Researcher: How does the starting antibody Fv sit on its target, the mRNA interferase RelE/StbE?

Target: MFQVDFTAAAETDLARPDKPIAQRVLKKLRWLAENFDLITPETLTGPWTNLLKLRVGDYRVLYSCDQDKQRIVVLFVRHRREVYK

Starting design: VH: EVQLVESGGGLVQPGGSLRLSCAASGFTFSSHEMNWVRQAPGKGLEWVGEIRSKSFDYTTHYAESVKGRFTISRDDSKNSLYLQMNSLKTEDTAVYYCARLPDGPPNGDDDYDYSGPWGQGTTVTVSS VL: DIVMTQTPLSLSVTPGQPASISCKSSQSVINKLGDNLLNWVLQKPGQSPQRLIYEATYRDSGVPDRFSGSGSGTDFTLKISRVEAEDVGVYYCMQYLEIPTFGQGTKLEIK

Here is the predicted structure of the unmutated complex.
Amino acid sequence: MFQVDFTAAAETDLARPDKPIAQRVLKKLRWLAENFDLITPETLTGPWTNLLKLRVGDYRVLYSCDQDKQRIVVLFVRHRREVYK
Amino acid sequence: EVQLVESGGGLVQPGGSLRLSCAASGFTFSSHEMNWVRQAPGKGLEWVGEIRSKSFDYTTHYAESVKGRFTISRDDSKNSLYLQMNSLKTEDTAVYYCARLPDGPPNGDDDYDYSGPWGQGTTVTVSS
Amino acid sequence: DIVMTQTPLSLSVTPGQPASISCKSSQSVINKLGDNLLNWVLQKPGQSPQRLIYEATYRDSGVPDRFSGSGSGTDFTLKISRVEAEDVGVYYCMQYLEIPTFGQGTKLEIK
């Protein structure tokens, strides 16, 4: 089972949506951590090619993964219509 | 079970006004962008406008064909979406749907991500 | 606005045969994350529209696997591997990069 850590930016991002959306993101991340060995993670294209993407409604969780350490690091949580910096 | 039920359609003369309502249930209404889509008789679907959630300051956007005449509002305490239509034209004759349009992947463990049905629609006829 | 163009506008298919519908956008519908923000919607006779495919290639829950979406950027295709009687209706592509827009619709009929 993978451990999930959050950057400071990801914690700030999670404070932006309503509580129900934030709770759904956290629930989906728990599912991801429990099932990571069974899925093919989706990669981003363009300048973000080394990040992985998890879809939660209109939101995208951008994360990296270290399989050797069984660790998921959530970098950003962003809306599909938002510009990333 | 997600449900969207439109009401308030009817017959109105050109230049008149109508107010449509949409009652939502079965999901956290306050967390979602909501949309109005219309379909003129024998024609395709046309997006009318959107209202975003509280997290995005209830920002609204409208199709050019209705801008300045139509106003979208919502009341999250009543799970309700509204469309105020003023200065109606014969071209506004259509079935009007409320919808929760773009949404994430559906799955059994995450009802929030499921795009439920559109409403059944309510008919607006603008005629002399 | 992003214009969505569907071809063909009408399609008559013998049951059990494949069908293919094309949708082209006037500009790319890919967001900054590489998502193709395009849905396929079916309106069966006398019914409200329903989503079939989201983000170009992903089937909604309960949609039969004979439906598949493909394409990226500006060129998209919906395929039905074997048409059944329940598949009749009007199919729309819809982009939602920013303000949503619909294609003209493709009417599918059974021969």
């Amino acid at each position: 089972m993978f451990q999930v850590d959050f950057t400071a930016a990801a914690e700030t991002d999670l404070a932006r949506p309503d509580k129900p959306i934030a709770q759904r993101v956290l629930k989906k991340l728990r599912w991801l951590a429990e099932n990571f060995d069974l899925i093919t993670p989706e990669t981003l294209t363009g300048p973000w090619t080394n990040l992985l993407k998890l879809r939660v409604g209109d939101y995208r969780v951008l994360y990296s993964c270290d399989q050797d350490k069984q660790r998921i690091v959530v970098l950003f949580v962003r809306h599909r219509r938002e510009v990333y910096k | 079970e997600v449900q969207l039920v439109e009401s308030g359609g009817g017959l109105v003369q050109p230049g008149g006004s109508l107010r449509l309502s949409c009652a939502a249930s079965g999901f956290t209404f306050s967390s979602h962008e909501m949309n109005w889509v219309r379909q003129a008789p024998g024609k395709g679907l046309e997006w009318v406008g959107e209202i975003r959630s509280k997290s995005f300051d209830y920002t609204t956007h409208y199709a050019e064909s209705v801008k300045g005449r139509f106003t979208i509002s919502r009341d999250d305490s009543k799970n309700s979406l509204y469309l105020q239509m003023n200065s109606l034209k014969t071209e506004d004759t259509a079935v009007y749907y409320c919808a929760r349009l773009p949404d994430g992947p559906p799955n059994g463990d995450d009802d929030y991500d499921y795009s439920g049905p559109w409403g059944q629609g309510t008919t607006v006829t603008v005629s002399s | 606005d992003i214009v969505m163009t569907q071809t063909p506008l009408s399609l008559s298919v013998t049951p059990g045969q494949p069908a293919s519908i094309s949708c082209k956008s006037s500009q790319s519908v890919i967001n900054k994350l590489g998502d193709n923000l395009l849905n396929w919607v079916l309106q069966k006779p006398g019914q409200s529209p329903q989503r079939l495919i989201y983000e170009a290639t992903y089937r909604d829950s309960g949609v039969p696997d004979r439906f598949s979406g493909s394409g990226s950027g500006t060129d998209f295709t919906l395929k039905i591997s074997r048409v059944e009687a329940e598949d009749v209706g009007v199919y729309y592509c819809m982009q939602y990069l920013e303000i949503p827009t619909f294609g003209q619709g493709t009417k599918l009929e059974i021969k």

Modeller: Every structure and shift in binding here comes from computation, not experiment. Numbering is sequential along each chain; binder residues are marked heavy or light, and unmarked ones are the target's.

The Fv covers a basic surface. Heavy E33 and heavy E50 form salt bridges with R81, while light D35 and light E55 pair with R55 and R60. Heavy F56 rests against H79, and light L33 against L44, R60 and L62. This is our first template, the running best against which each mutant is compared.

Researcher: What happens with heavy E33L/D110W/D111Q plus light L37E?

Modeller: Heavy E33 pairs with R80 and R81, and light L37 leans on R80. Heavy D110 grazes R24, K28 and V56; heavy D111 has no stable contact. Predicted affinity decreases sharply, and the mutant cannot be placed reliably. Removing an acid beside arginines may contribute, but no mutation is isolated.

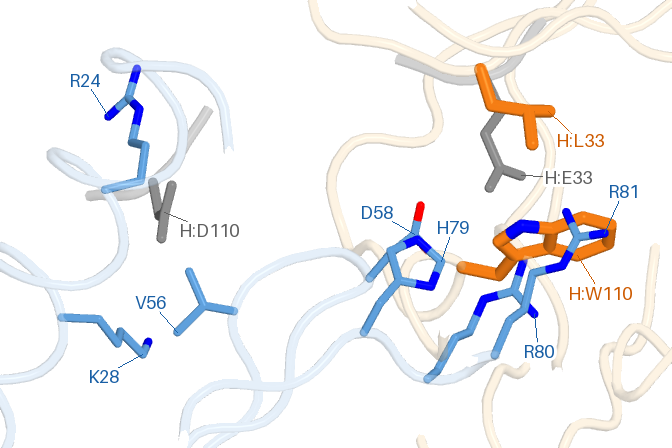
Heavy E33L/D110W overlaid on the earlier pose near R24, K28, R80 and R81, with old side chains gray, new ones orange and target residues blue. Only one of the repeated predictions is pictured each time, with dashes for its possible hydrogen bonds; the text goes by what most predictions agree on, which may be fewer bonds.

Researcher: And heavy G104S/P106D, in CDR-H3?

Modeller: The glycine skims G57 and D58, and the proline holds nothing steadily. Predicted affinity increases, making this the template. Heavy D106 forms a salt bridge with R24, lies against K28 and V56, and hydrogen-bonds to the G57 backbone, while heavy N107 now pairs backbone to backbone with R55. The serine makes only faint contact, so the aspartate is the likelier contributor, though they change together.

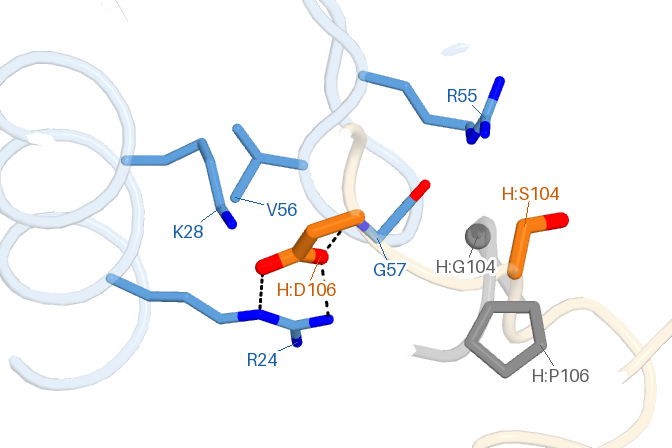
Heavy G104S/P106D near R24, K28 and G57, with the old binder overlaid on the new pose.

Researcher: What about heavy S55G/N107M?

Modeller: The serine hydrogen-bonds to the D18 backbone; the asparagine bonds to E42, K28 and R55. Predicted affinity holds steady, and the template stays. The D18 and E42 bonds go, but methionine reaches W31 and keeps the backbone pairing with R55, which may compensate.

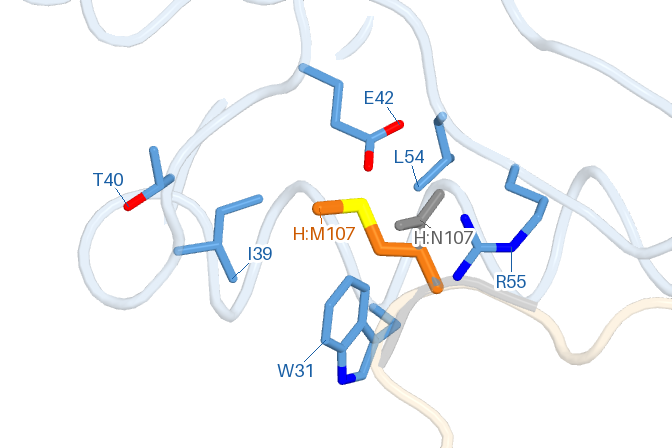
Heavy N107M among W31, E42, L54 and R55.

Researcher: What does heavy F56D do?

Modeller: It removes the CDR-H2 ring lying against H79. There is a large decrease in predicted affinity, with no dependable pose. A small, charged side chain presumably cannot replace that aromatic packing, and the template keeps phenylalanine.

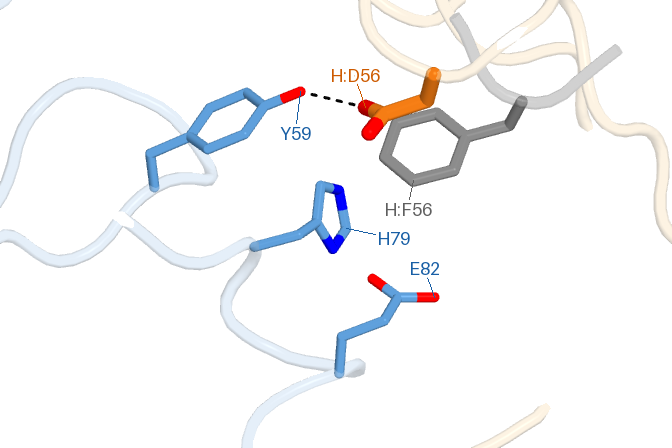
Heavy F56D beside Y59, H79 and E82.

Researcher: And heavy S30Y with light E55S?

Modeller: Heavy S30 brushes D18, while light E55 bridges R55 and R60. Predicted affinity decreases, so neither is kept. The tyrosine settles against D18 and P20, but the new serine offers only a hydrogen bond to R55. The lost charge pairing probably outweighs the added packing.

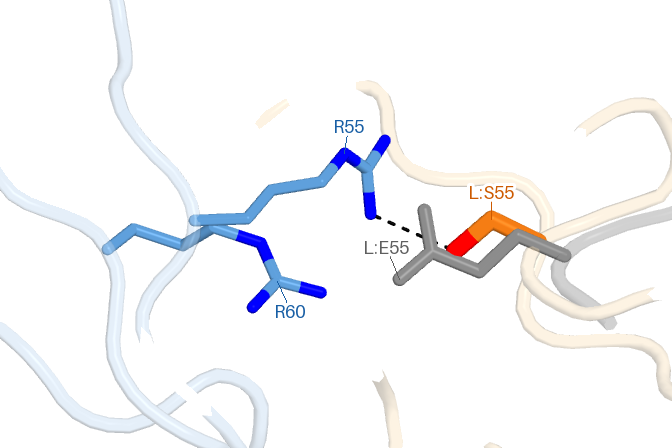
Light E55S beside R55 and R60.

Researcher: How does heavy G108T fare?

Modeller: This CDR-H3 glycine lightly touches K28 and W31. The mutant's predicted affinity decreases, and glycine stays. Threonine meets W31, but neighbouring loop residues lose contacts with R55, V56 and K28, suggesting that a branched side chain disturbs the loop's fit.

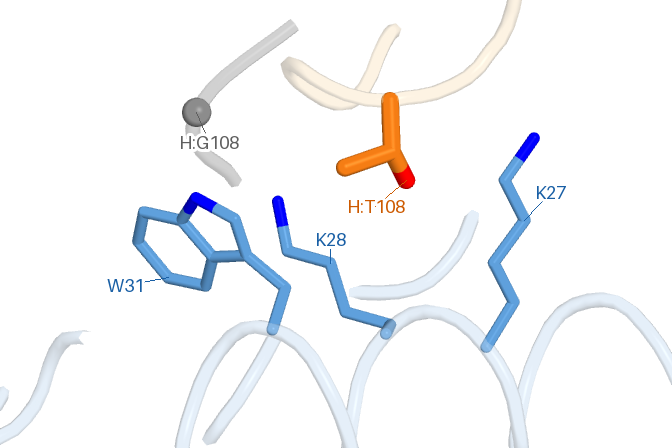
Heavy G108T near K27, K28 and W31, with the old binder overlaid on the new pose.

Researcher: What about heavy T28Y/N107D with light N31D/G34E?

Modeller: Heavy T28 touches P20, and heavy N107 lies along L54 and R55, bonding to E42. Light N31 bonds to the R80 backbone, and light G34 grazes T45 and K53. Predicted affinity increases, and all four enter the template.

Heavy D107 keeps its backbone bonds and adds a salt bridge to R55, despite the nearby acid E42. Light E34 rests on L44 and hydrogen-bonds to T45. Heavy Y28 still covers P20, while light D31 loses the R80 bond. The new R55 and T45 interactions are plausible causes, but their shares cannot be separated.

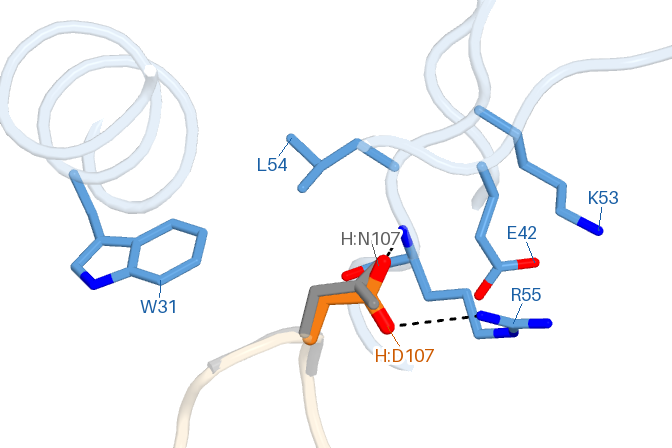
Heavy N107D beside E42, L54 and R55.

Researcher: And heavy D107Q/D109W with light E34V/E98Y?

Modeller: Heavy D107 pairs with R55, heavy D109 skims K28, light E34 holds T45, and light E98 pairs with R81. Predicted affinity decreases steeply, leaving the template as it is. Tryptophan lies against K28 and tyrosine against R81, but both salt bridges and the T45 bonds vanish. Stripping four acids probably suits this basic surface poorly.

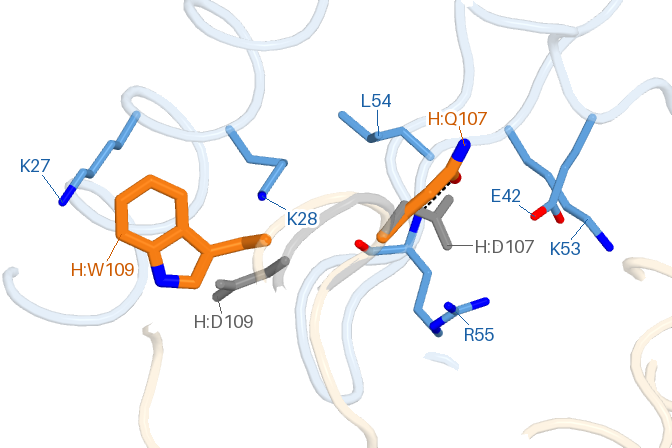
Heavy D107Q/D109W near K28, E42 and R55.

Researcher: What does light Y58N do?

Modeller: This CDR-L2 tyrosine bonds to E42 and leans on R55. Predicted affinity is about the same, so tyrosine stays. Asparagine makes no lasting contact, which suggests those interactions contribute little.

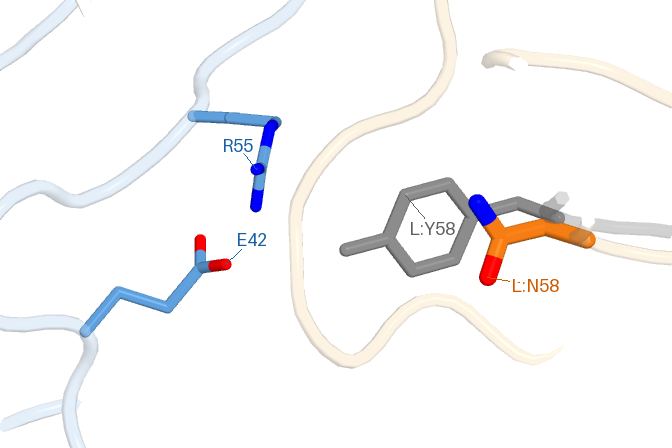
Light Y58N near E42 and R55.

Researcher: And heavy Y112D with light I99L?

Modeller: The tyrosine now only grazes R24, and the isoleucine has no steady partner. Predicted affinity hardly moves, and neither is adopted. The aspartate finds no partner and the leucine just brushes R81, so both positions seem peripheral.

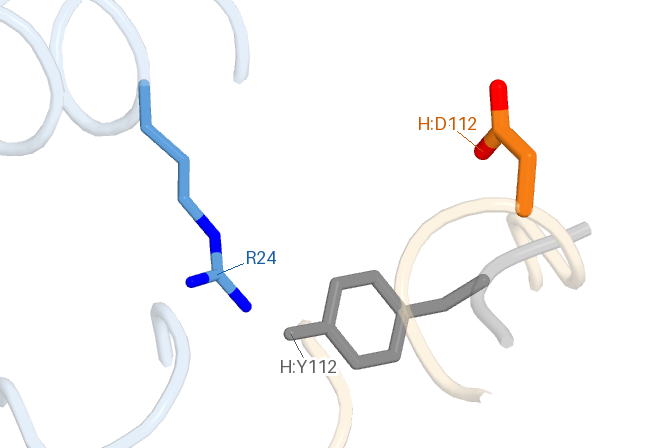
Heavy Y112D near R24.

Researcher: What happens with heavy R52K/S104T plus light K32M/L97V?

Modeller: Heavy R52 lies against R81 and pairs with E82; light K32 touches Y84. The backbones of heavy S104 and light L97 bond to R24 and R80, respectively. Predicted affinity decreases greatly, and the template stands.

Threonine bonds to D58 and methionine meets V83 and Y84, but lysine loses the E82 bridge and valine the R80 bond. Light E98 also lets go of R81. Lysine may be a poor substitute for arginine's broad, flat head, though any of the four could contribute.

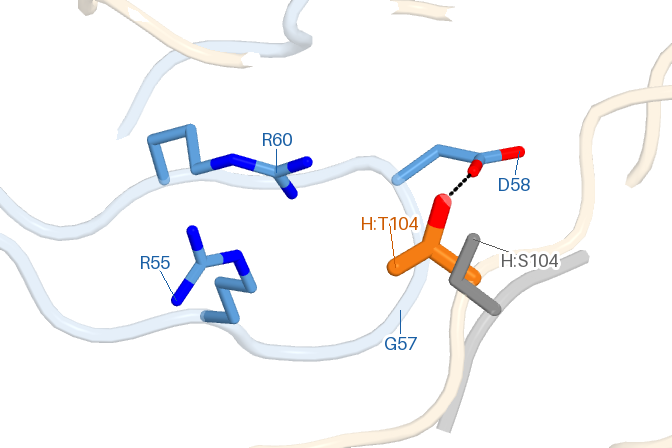
Heavy S104T near R55, G57 and D58.

Researcher: How about light E98D?

Modeller: This CDR-L3 glutamate pairs with R81. There is no appreciable change in predicted affinity, and glutamate stays. The shorter acid keeps the salt bridge, so either length appears to serve.

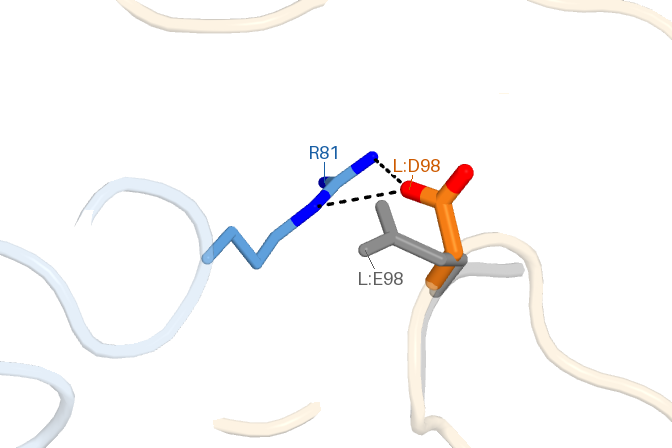
Light E98D beside R81.

Researcher: And light D35S?

Modeller: This CDR-L1 aspartate bridges K53, R55 and R60, but sits near E42. Predicted affinity stays level, so the template is unchanged. Serine hydrogen-bonds to K53 and its neighbours gain contacts. Those gains, with less repulsion from E42, may offset the lost bridges.

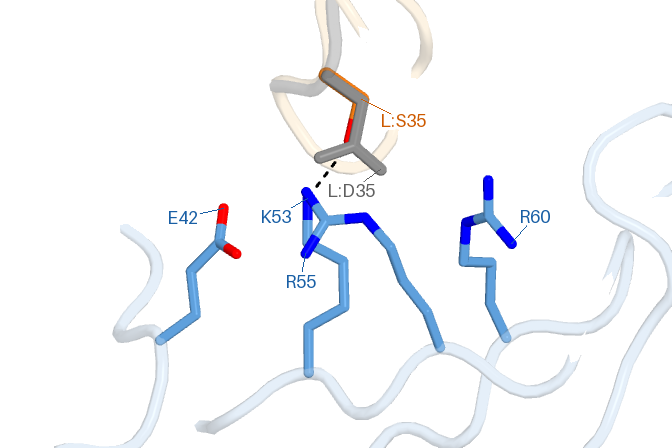
Light D35S among E42, K53, R55 and R60.

Researcher: What does light P100I do?

Modeller: This CDR-L3 proline has no stable contact with the target. Predicted affinity increases, and isoleucine joins the template. It has no stable contact either, so the contacts do not explain the gain.

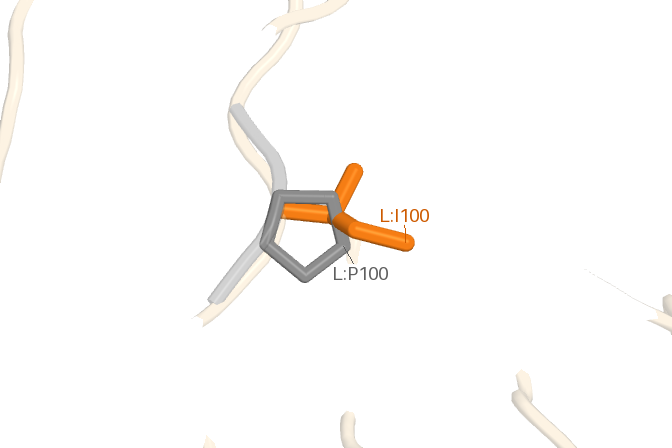
Light P100I, with no target residue close enough to draw.

Researcher: And light Y58F?

Modeller: In this template the tyrosine only skims E42 and R55. Predicted affinity is essentially unchanged, and tyrosine remains. Phenylalanine rests on R55, but as with asparagine, the position seems tolerant.

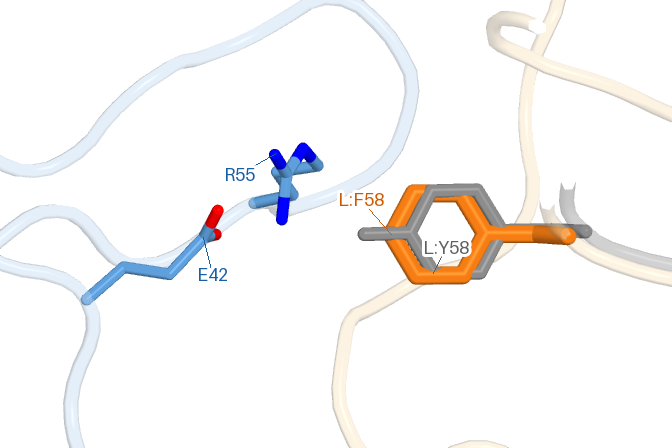
Light Y58F near E42 and R55.

Researcher: What about heavy R52H with light L97H?

Modeller: The arginine contacts R81 and pairs with E82, while the leucine's backbone bonds to R80. Predicted affinity decreases, so both are dropped. Heavy H52 hydrogen-bonds to R81 but lacks the E82 bridge, and light H97 disengages. The earlier mutant at these positions loses the same interactions, suggesting that at least one matters.

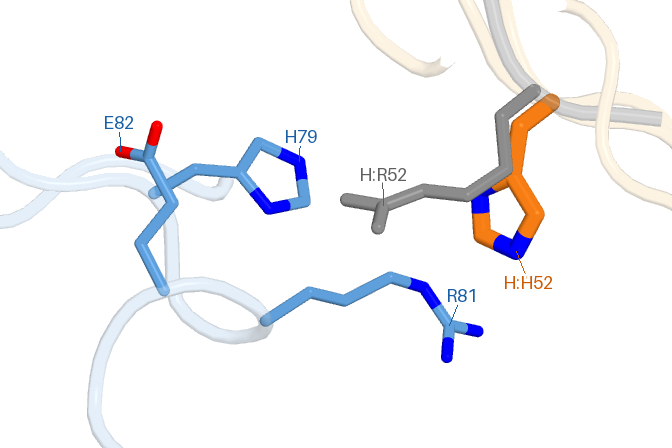
Heavy R52H beside H79, R81 and E82.

Researcher: And heavy S31G with light K32E/L33R/D35Y?

Modeller: Heavy S31 bonds to D18 and touches I21. Light K32 meets W48, light L33 nestles among W48, R60, L62 and V83, and light D35 bridges K53, R55 and R60. A large decrease in predicted affinity leaves the template in place.

Light E32 pairs with K53 and R60, and light Y35 bonds to E42. However, light R33 leaves the leucine's patch, glycine loses the D18 bond, and light E34 loses its T45 bonds. Since serine is tolerated at light 35, putting charge into the largely hydrophobic patch is a likelier cause than losing that acid, though tyrosine's bulk could also matter.

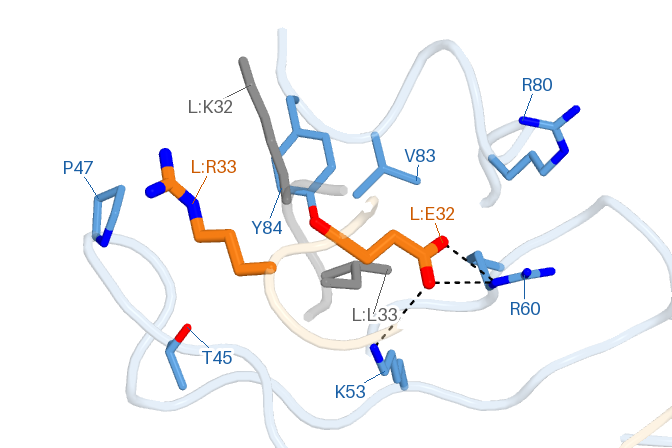
Light K32E/L33R near T45, K53, R60 and Y84, with the old binder overlaid on the new pose.

Researcher: Which design is best overall?

Modeller: The template carrying heavy T28Y/G104S/P106D/N107D and light N31D/G34E/P100I. Its predicted affinity is far above the start's, and its interface is modelled with confidence.

Final design: VH: EVQLVESGGGLVQPGGSLRLSCAASGFYFSSHEMNWVRQAPGKGLEWVGEIRSKSFDYTTHYAESVKGRFTISRDDSKNSLYLQMNSLKTEDTAVYYCARLPDSPDDGDDDYDYSGPWGQGTTVTVSS VL: DIVMTQTPLSLSVTPGQPASISCKSSQSVIDKLEDNLLNWVLQKPGQSPQRLIYEATYRDSGVPDRFSGSGSGTDFTLKISRVEAEDVGVYYCMQYLEIITFGQGTKLEIK

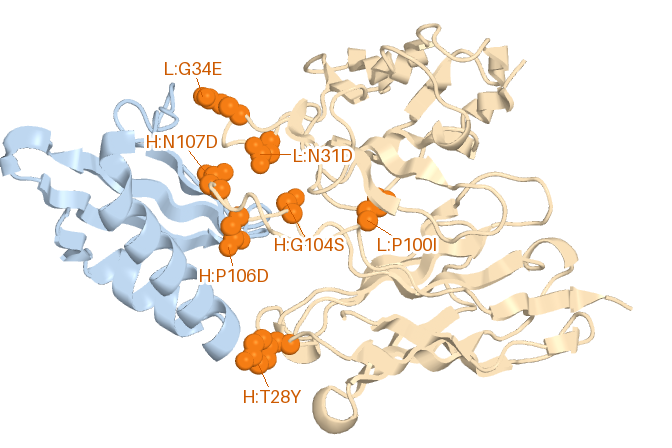
The final complex, with the target pale blue, the binder pale orange and side chains that differ from the start as orange spheres.

Researcher: So what does this target want from a binder?

Modeller: The predictions favor acids with specific partners: heavy D106 at R24, heavy D107 at R55, light E55 at R55 and R60, light E34 at T45, and heavy E33 and an acid at light 98 facing R81. Most of that evidence comes from combined mutations. Single mutations support phenylalanine at heavy 56 against H79, glycine at heavy 108 and, for unclear reasons, isoleucine at light 100.

They also favor keeping hydrophobic light L33 in its patch, along with heavy R52 and light L97. Light 58 is tolerant, and light 35 accepts serine. They argue against removing several acids at once, replacing the packing residues with charged ones, or crowding the CDR-H3 glycine at heavy 108.